# Redesigning a nanobody against UPF0102 protein ENJ55_00280

The target is UPF0102 protein ENJ55_00280 from a Hyphomicrobiales bacterium.

Target sequence: MKHNKRQIAEKKGRKAENLAVWWFRLQGYRIIARREKTPKGEIDIIAVRGKTLVFVEVKARADFQRGIQAIAPYQIRRIIAAARYWRSTTKNQQNHVYRFDIVLVKPYLLIKHIKNAFDETGRAI

Starting nanobody, numbered sequentially along the chain: QVQLQESGGGLVQPGGSLRLSCAASGSVSSIILMGWYRQPPGKQREWVATIFSNGDILYADSVKGRFAISRDNAKNTVYLQMNDLKPEDTAVYYCNAFTVDGNSWGQGTQVTVSS

Predicted starting complex, target first:
């Protein structure tokens, strides 16, 4: 029972991530990485367009209220730390403007994309 | 630390309007988003609307089309314009600011919609 619930949740997360990837590609972004693991945490999507590099957190919930409530301060701190680590270990990214986005996904393929949701300090730009 | 102060609540007839205000002070540059929640009598607190610092807005389905959230960055104030009010909108309305260090809440302002 718990194992089956975990598998269903992972499948929903993959569907939401796939949708977010499609959304970014439709906007002209190239996807650099998905589910990028670092010692500081996992980054759901890394995308680039021109000189803009975007670190993306995807929240898939039954409605946008639950998606908003799923944004935790600890998760934001972990994403920022993971992005800093990724930048420090990845070549050819020094001249990019960095951005942190949140993508909320709900049934049936409904997206809310919040651009520049926070900066490297965890504050709004 | 972010401090929040709500105002603008009151008694209004069905179909009427109110505008709520939430003034933020303290470490306001740390705010990622602000929003409104409400707690109806005898019920749990529920989300109403959110505005991100970048200007993006989300509404609960129950208020979409009737309520409008807005922001005045010069005053560090967020507003909730509530139109076509219904008895079901009766609640204590709370302002919320979300930062990387946690959530800050106001003390609440009462809105009562009654004949």
């Amino acid at each position: 029972m718990k194992h089956n619930k975990r598998q269903i949740a992972e499948k929903k997360g993959r569907k939401a991530e796939n949708l977010a990837v499609w959304w970014f590609r439709l906007q002209g972004y190239r996807i650099i990485a998905r589910r990028e693991k670092t010692p500081k945490g996992e980054i759901d999507i890394i995308a680039v367009r021109g000189k803009t590099l975007v670190f993306v957190e995807v929240k898939a919930r039954a409605d946008f209220q639950r998606g908003i409530q799923a944004i935790a301060p600890y998760q934001i701190r972990r994403i920022i730390a993971a992005a800093r680590y990724w930048r420090s270990t990845t070549k050819n990214q020094q001249n990019h403007v960095y951005r942190f986005d949140i993508v909320l996904v709900k049934p049936y393929l409904l997206i809310k994309h919040i651009k520049n949701a926070f900066d490297e300090t965890g504050r709004a730009i | 630390q972010v401090q929040l102060q709500e105002s603008g609540g009151g008694l209004v007839q069905p179909g009427g309007s109110l505008r709520l205000s939430c003034a933020a002070s303290g470490s306001v540059s740390s705010i990622i988003l602000m929003g409104w929640y409400r707690q109806p009598p005898g019920k749990q607190r529920e989300w109403v609307a959110t505005i991100f610092s970048n200007g993006d807005i989300l509404y609960a389905d129950s208020v979409k089309g009737r309520f409008a959230i807005s922001r005045d960055n010069a005053k560090n104030t967020v507003y909730l314009q509530m139109n076509d009010l219904k008895p079901e909108d009766t609640a204590v309305y709370y302002c919320n600011a979300f930062t990387v260090d946690g959530n800050s809440w106001g003390q609440g302002t009462q809105v009562t919609v009654s004949s």

All structures and binding effects here are computed predictions, not experimental measurements.

## 1. S30→T + F98→L

Problem: In the starting binder, S30 (CDR1) rests against target R123, and F98 (CDR3) covers target I71, A72, P73 and I76. True or false: S30→T + F98→L would favor binding.

Solution: True, according to the prediction. T30 has no steady contact, L98 keeps target I71 and P73, and binder T50 gains target I68, while binder I32 loses target G122. The smaller leucine may let the binder settle differently, but neither change is tested alone. This mutant becomes the working design.

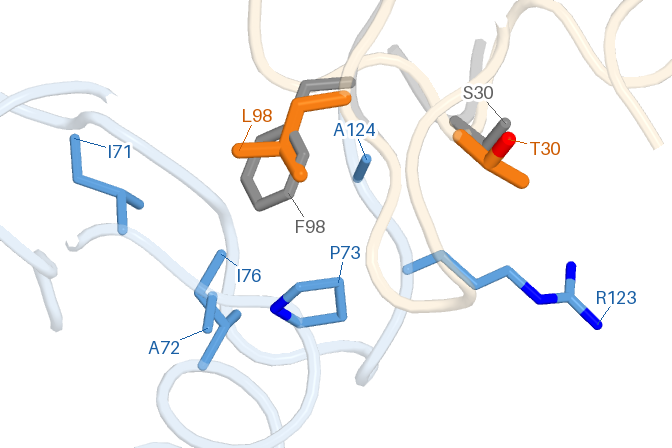
S30→T + F98→L near target I71, P73, I76 and R123, with old side chains gray, new ones orange and target residues blue. Only one of the repeated predictions is pictured each time, with dashes for its possible hydrogen bonds; the text counts only contacts that most of the models share.

## 2. T30→G + F52→I

Problem: Binder T30 lacks a steady partner, while F52 (CDR2) lies against target I71 and I114. Does T30→G + F52→I weaken the interaction?

Solution: Yes, the predicted interaction weakens. G30 grazes target G122, I52 retains only target I114, and binder W47 loses target I68. Isoleucine may be too short to span this hydrophobic patch.

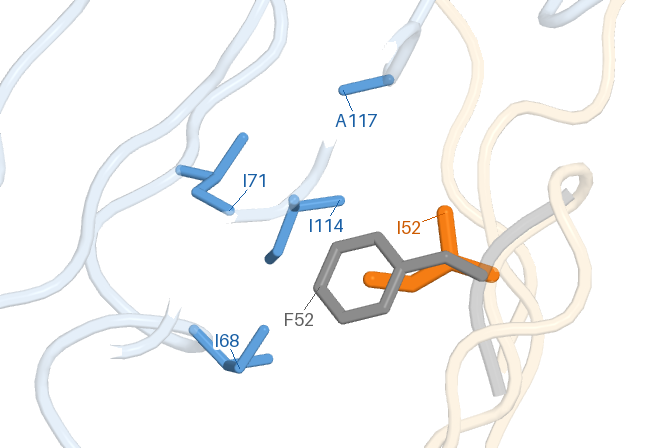
F52→I beside target I68, I71, I114 and A117.

## 3. S53→L + V100→T

Problem: Binder S53 (CDR2) brushes target A117 and I125, and the backbone of binder V100 (CDR3) hydrogen-bonds to target R77. With S53→L + V100→T, does the binder become less sticky?

Solution: No, it is predicted to be about equally sticky. L53 meets target A124, and T100 preserves the hydrogen bond, presumably because it uses the backbone. Neither change is kept.

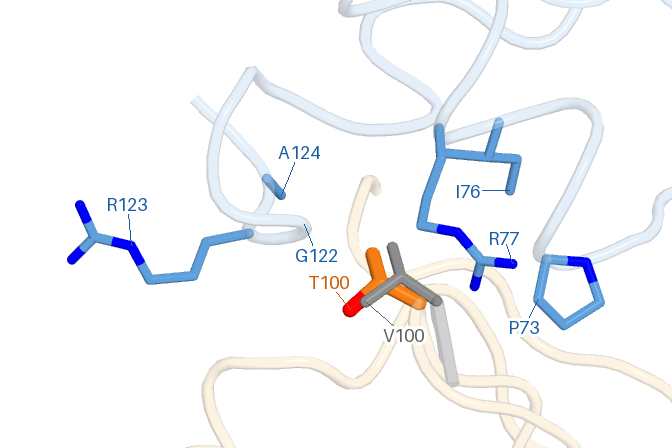
V100→T near target P73, I76, R77 and G122.

## 4. D56→N

Problem: Binder D56 (CDR2) lightly touches target K112 through K115. Tell me if D56→N compromises binding.

Solution: Yes, modelled binding is compromised, although N56 settles against target K112 and I114 and binder F52 gains target I68. Removing a negative charge beside the target's lysines probably costs more than the packing returns.

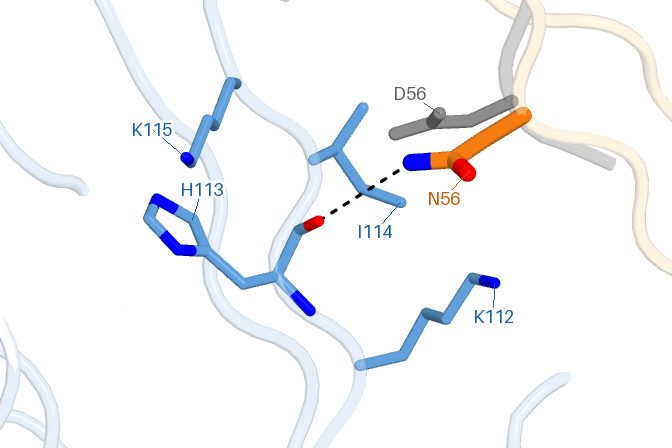
D56→N alongside target K112, H113, I114 and K115.

## 5. I31→T + I32→P

Problem: In CDR1, binder I31 shares a backbone-to-backbone hydrogen bond with target I125, and binder I32 leans on target I76. Predict the consequence of I31→T + I32→P for target engagement.

Solution: Predicted engagement is much weaker. T31 loses the bond and only skims target R123 and A124, while P32 moves onto target F118 and R123. New packing by binder V28, L33 and V100 does not compensate. Proline's constrained backbone may reshape the loop, though either change could be responsible.

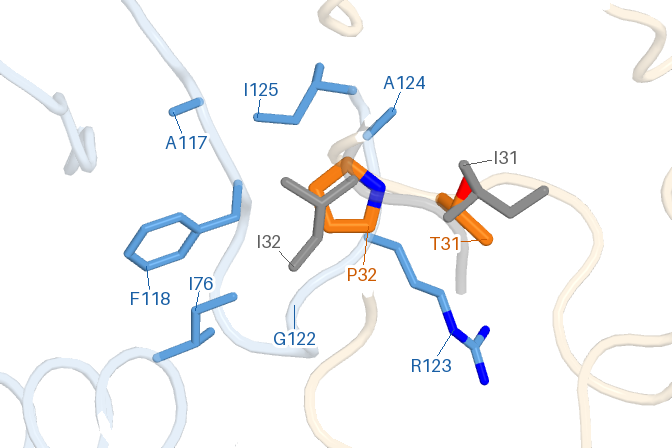
I31→T + I32→P near target I76, F118, R123 and I125.

## 6. N54→Y

Problem: Binder N54 (CDR2) hydrogen-bonds to the backbone of target K115. True or false: relative to the working design, N54→Y would favor binding.

Solution: False; predicted binding is essentially unaffected. Y54 gives up the bond and lies against target N116, apparently an even trade. The working design keeps N54.

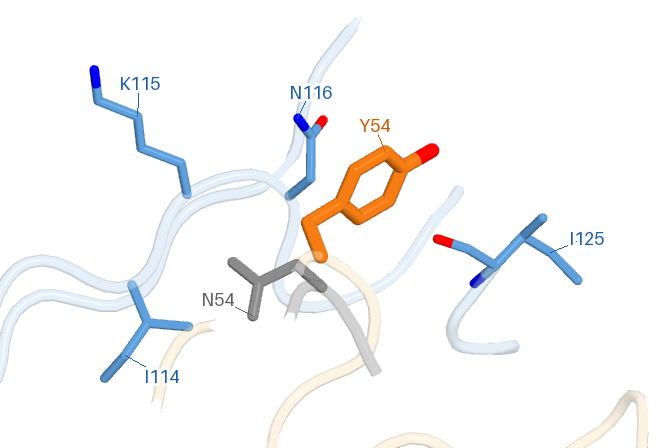
N54→Y near target I114, K115, N116 and I125.

## 7. F52→I + S53→I

Problem: Binder F52 spans target I71 and I114, while binder S53 grazes target A117 and I125. Does F52→I + S53→I weaken the interaction?

Solution: Yes, the computed interaction weakens greatly. The binder cannot be placed reliably, so no new contacts can be read. Both mutants carrying I52 fare worse, suggesting that the ring matters, although neither isolates it.

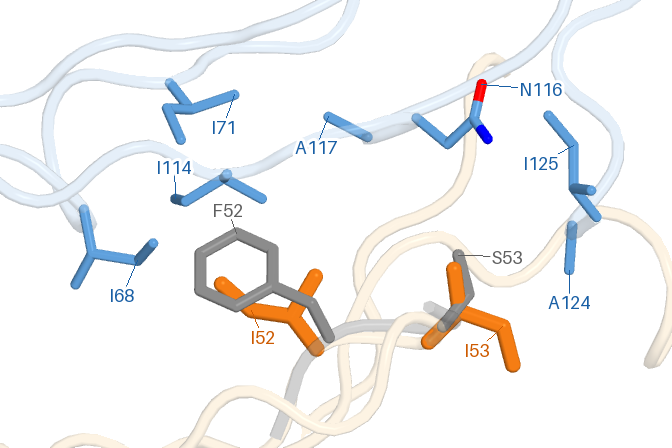
F52→I + S53→I near target I71, I114, A117 and I125.

## 8. T99→V

Problem: Binder T99 (CDR3) only just reaches target P73. With T99→V, does the binder become less sticky?

Solution: Yes, it is predicted to be less sticky. V99 still only brushes target P73; binder V100 gains packing against target R77, but binder T50 loses target I68. Replacing a hydroxyl with a methyl may shift the loop and tilt the binder.

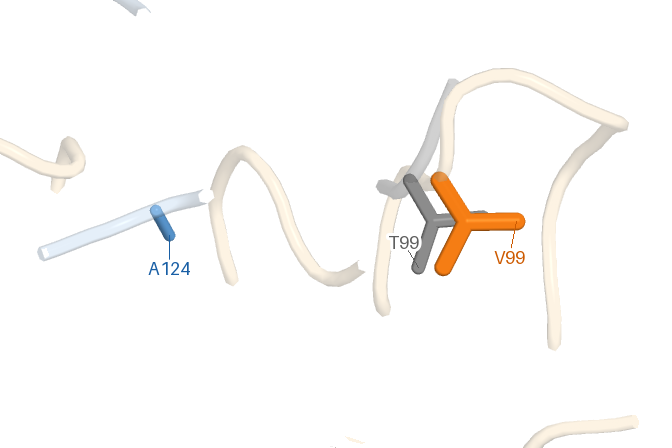
T99→V, shown with target A124.

## 9. D56→E

Problem: Binder D56 sits at the edge of target K112 through K115. Tell me if D56→E compromises binding.

Solution: No, predicted binding stays about the same. The longer E56 lies against target K112 and I114 and forms a salt bridge with that lysine. Alongside D56→N, this suggests that charge matters more than reach. D56 stays.

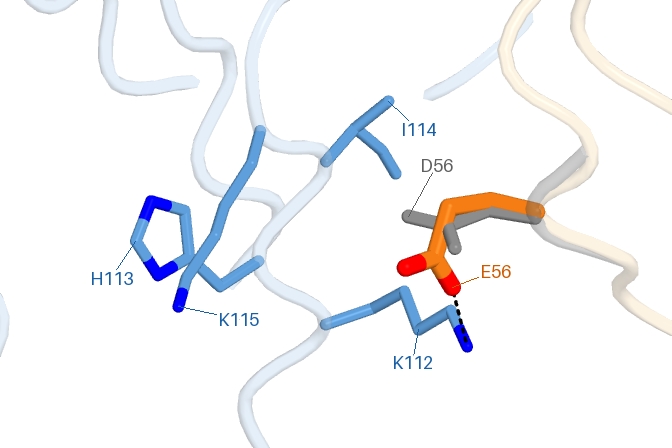
D56→E beside target K112, H113, I114 and K115.

## 10. L33→I + N54→I

Problem: Binder L33 (CDR1) skims target I68 and I71, and binder N54 bonds to the backbone of target K115. Predict the consequence of L33→I + N54→I for engagement.

Solution: Much weaker engagement is expected, and no trustworthy bound arrangement emerges. Losing the hydrogen bond is an unlikely sole cause, since Y54 is tolerated without it. Branching close to the backbone may strain either loop.

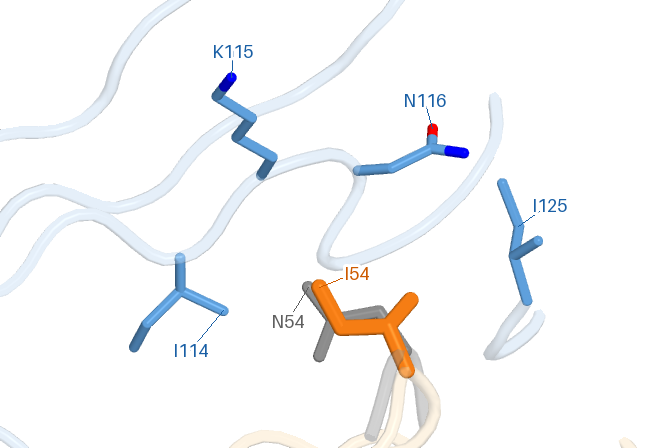
N54→I near target I114, K115, N116 and I125.

## 11. L98→T + V100→N

Problem: Binder L98 covers target I71 and P73, and binder V100 bonds through its backbone to target R77. True or false: L98→T + V100→N would favor binding.

Solution: False; it is predicted to disfavor binding. N100 keeps the backbone bond, but T98 holds only target P73. A short, polar side chain probably covers this hydrophobic spot poorly, though N100 may contribute.

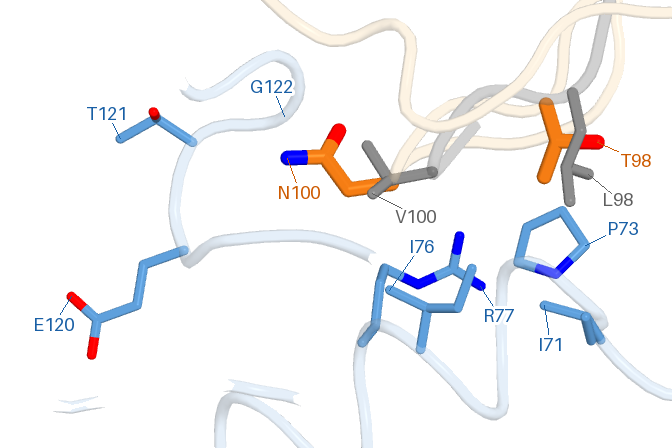
L98→T + V100→N near target I71, P73, I76 and R77.

## 12. N54→S

Problem: Binder N54 still hydrogen-bonds to the backbone of target K115. Does N54→S weaken the interaction?

Solution: No, the modelled interaction tightens. S54 merely brushes target I114, K115 and N116, while binder D56 gains a salt bridge with target K112. A small residue may let CDR2 sit more comfortably; the bridge alone is a doubtful explanation, since E56 forms one without benefit. S54 joins the working design.

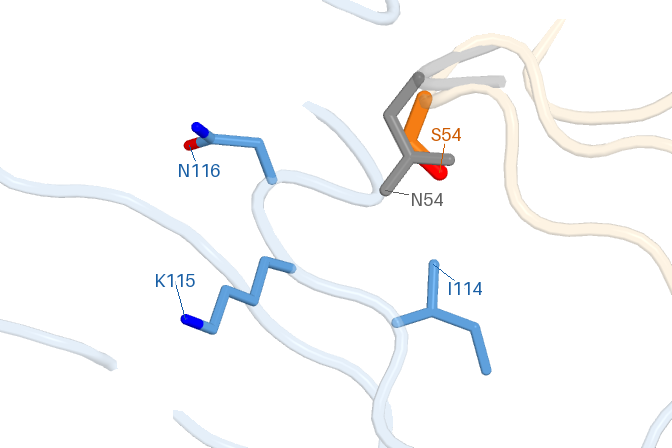
N54→S beside target I114, K115 and N116.

## 13. I57→Y

Problem: Binder I57 (CDR2) makes glancing contact with target K112. With I57→Y, does the binder become less sticky?

Solution: Yes, less sticky in the prediction. Y57 makes the same faint contact, but binder D56 loses its packing and salt bridge with target K112, while binder S54 gains a hydrogen bond to the backbone of target K115. The bulky ring probably acts indirectly by shifting CDR2.

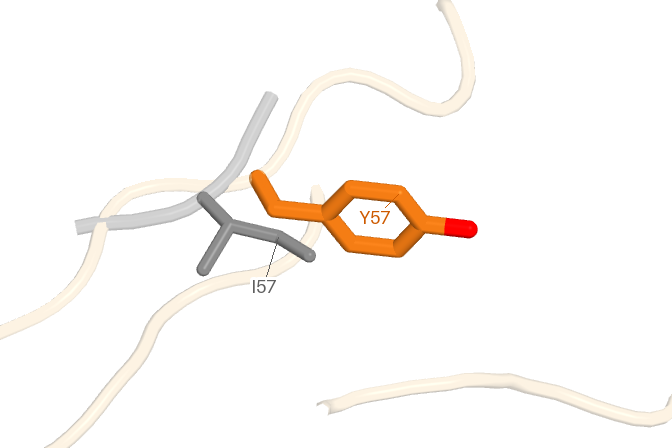
I57→Y, with no target residue close enough to be drawn.

## 14. D101→Y + N103→K

Problem: In CDR3, binder D101 grazes target P73 and R77, and binder N103 has no steady partner. Tell me if D101→Y + N103→K compromises binding.

Solution: It doesn't; predicted binding strengthens. Y101 grazes the same residues and K103 just reaches target Q69, so the contacts do not explain the gain. Both changes enter the working design.

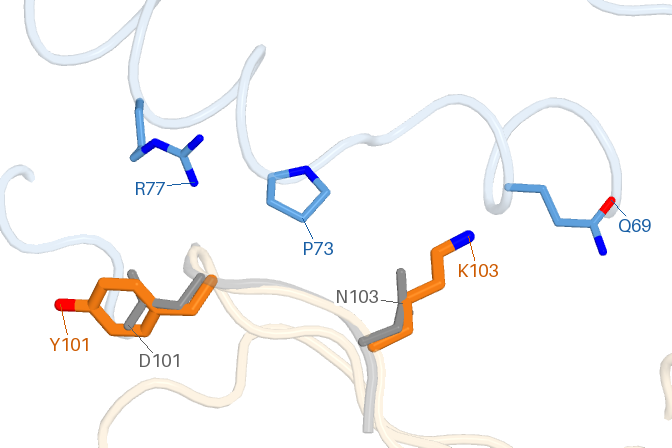
D101→Y + N103→K near target Q69, P73 and R77.

## 15. S29→D + K103→L

Problem: Binder S29 (CDR1) rests on target R123, and binder K103 skims target Q69. Predict the consequence of S29→D + K103→L for engagement.

Solution: Little or no change is expected. D29 stays against target R123 without forming a salt bridge, and L103 has no steady contact. Lysine at 103 seems dispensable, unless the two effects cancel. Neither change is kept.

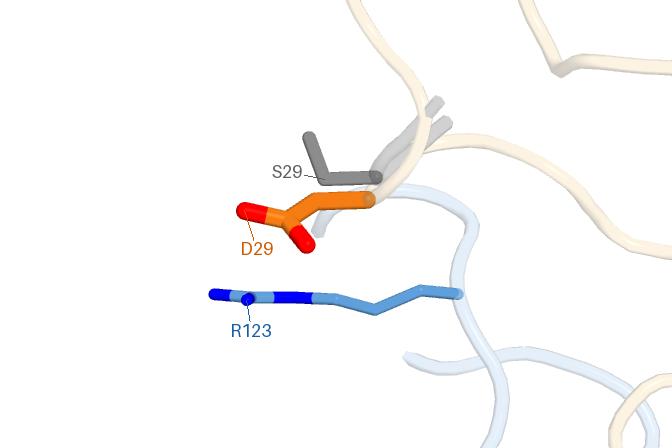
S29→D beside target R123.

## 16. L33→S + S54→N

Problem: Binder L33 brushes target I68, and binder S54 lightly touches target I114, K115, N116 and A124. True or false: L33→S + S54→N would favor binding.

Solution: False; computed binding is disfavored. S33 has no steady contact. N54 restores the bond to the backbone of target K115, while binder D56 loses target I114 and the salt bridge to target K112. This resembles mutant 12 in reverse, though losing leucine may also matter.

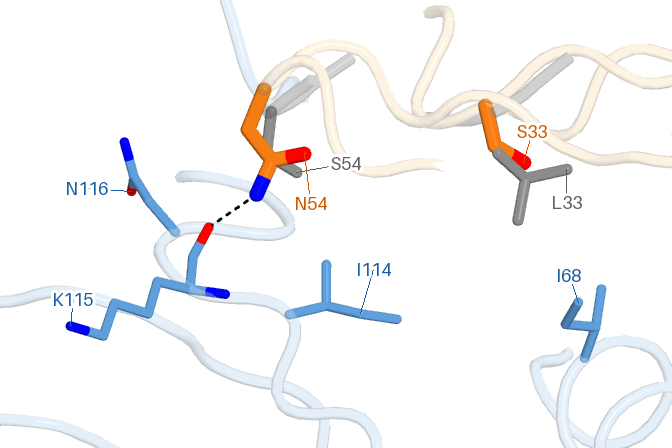
L33→S + S54→N near target I68, I114, K115 and N116.

## 17. I31→N + G102→E

Problem: Binder I31 now only grazes target A124, and binder G102 (CDR3) brushes target P73. Does I31→N + G102→E weaken the interaction?

Solution: No, the predicted interaction is essentially unaffected. Both faint contacts persist, suggesting that these peripheral positions tolerate polar side chains. The working design is unchanged.

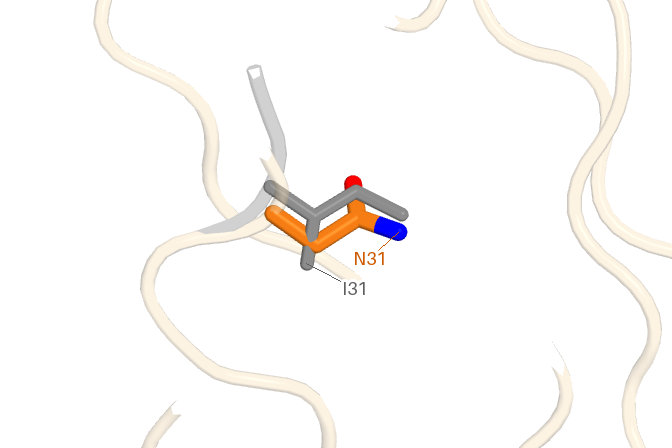
I31→N, with no target residue near enough to appear.

## What this target wants

The best design is mutant 14, carrying S30→T + N54→S + F98→L + D101→Y + N103→K. It is predicted to bind far better than the starting nanobody, with moderate confidence in the modelled interface.

Final sequence: QVQLQESGGGLVQPGGSLRLSCAASGSVSTIILMGWYRQPPGKQREWVATIFSSGDILYADSVKGRFAISRDNAKNTVYLQMNDLKPEDTAVYYCNALTVYGKSWGQGTQVTVSS

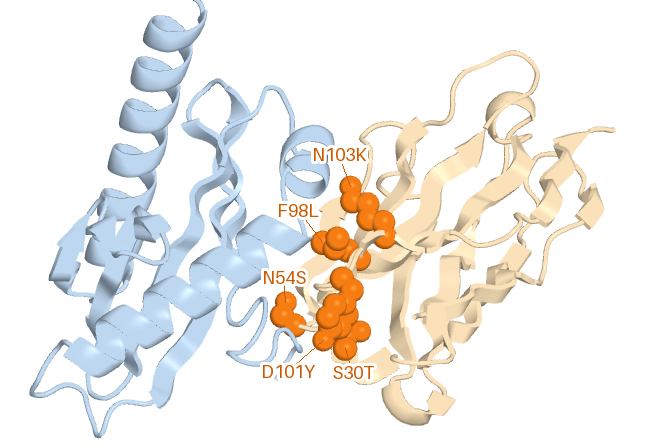
The final complex, with the target pale blue, the binder pale orange and side chains that differ from the start as orange spheres.

The predictions favor hydrophobic cover over target I68, I71, P73, I76 and I114. Binder W47, T50 and L58 meet target I68, an aromatic at binder position 52 spans target I71 and I114, and binder L98 covers target I71 and P73. Binder I32 and V100 lie against target I76, with the V100 backbone bonding to target R77.

In CDR2, they favor a small serine at 54 and a negative charge at 56, facing target K112. In CDR3, they favor Y101 with K103, for unclear reasons.

They disfavor neutral asparagine at binder position 56, tyrosine at 57 and valine at 99. Paired changes also caution, less certainly, against proline at 32, replacing L33, isoleucine at 52 or 54, and a short polar residue at 98.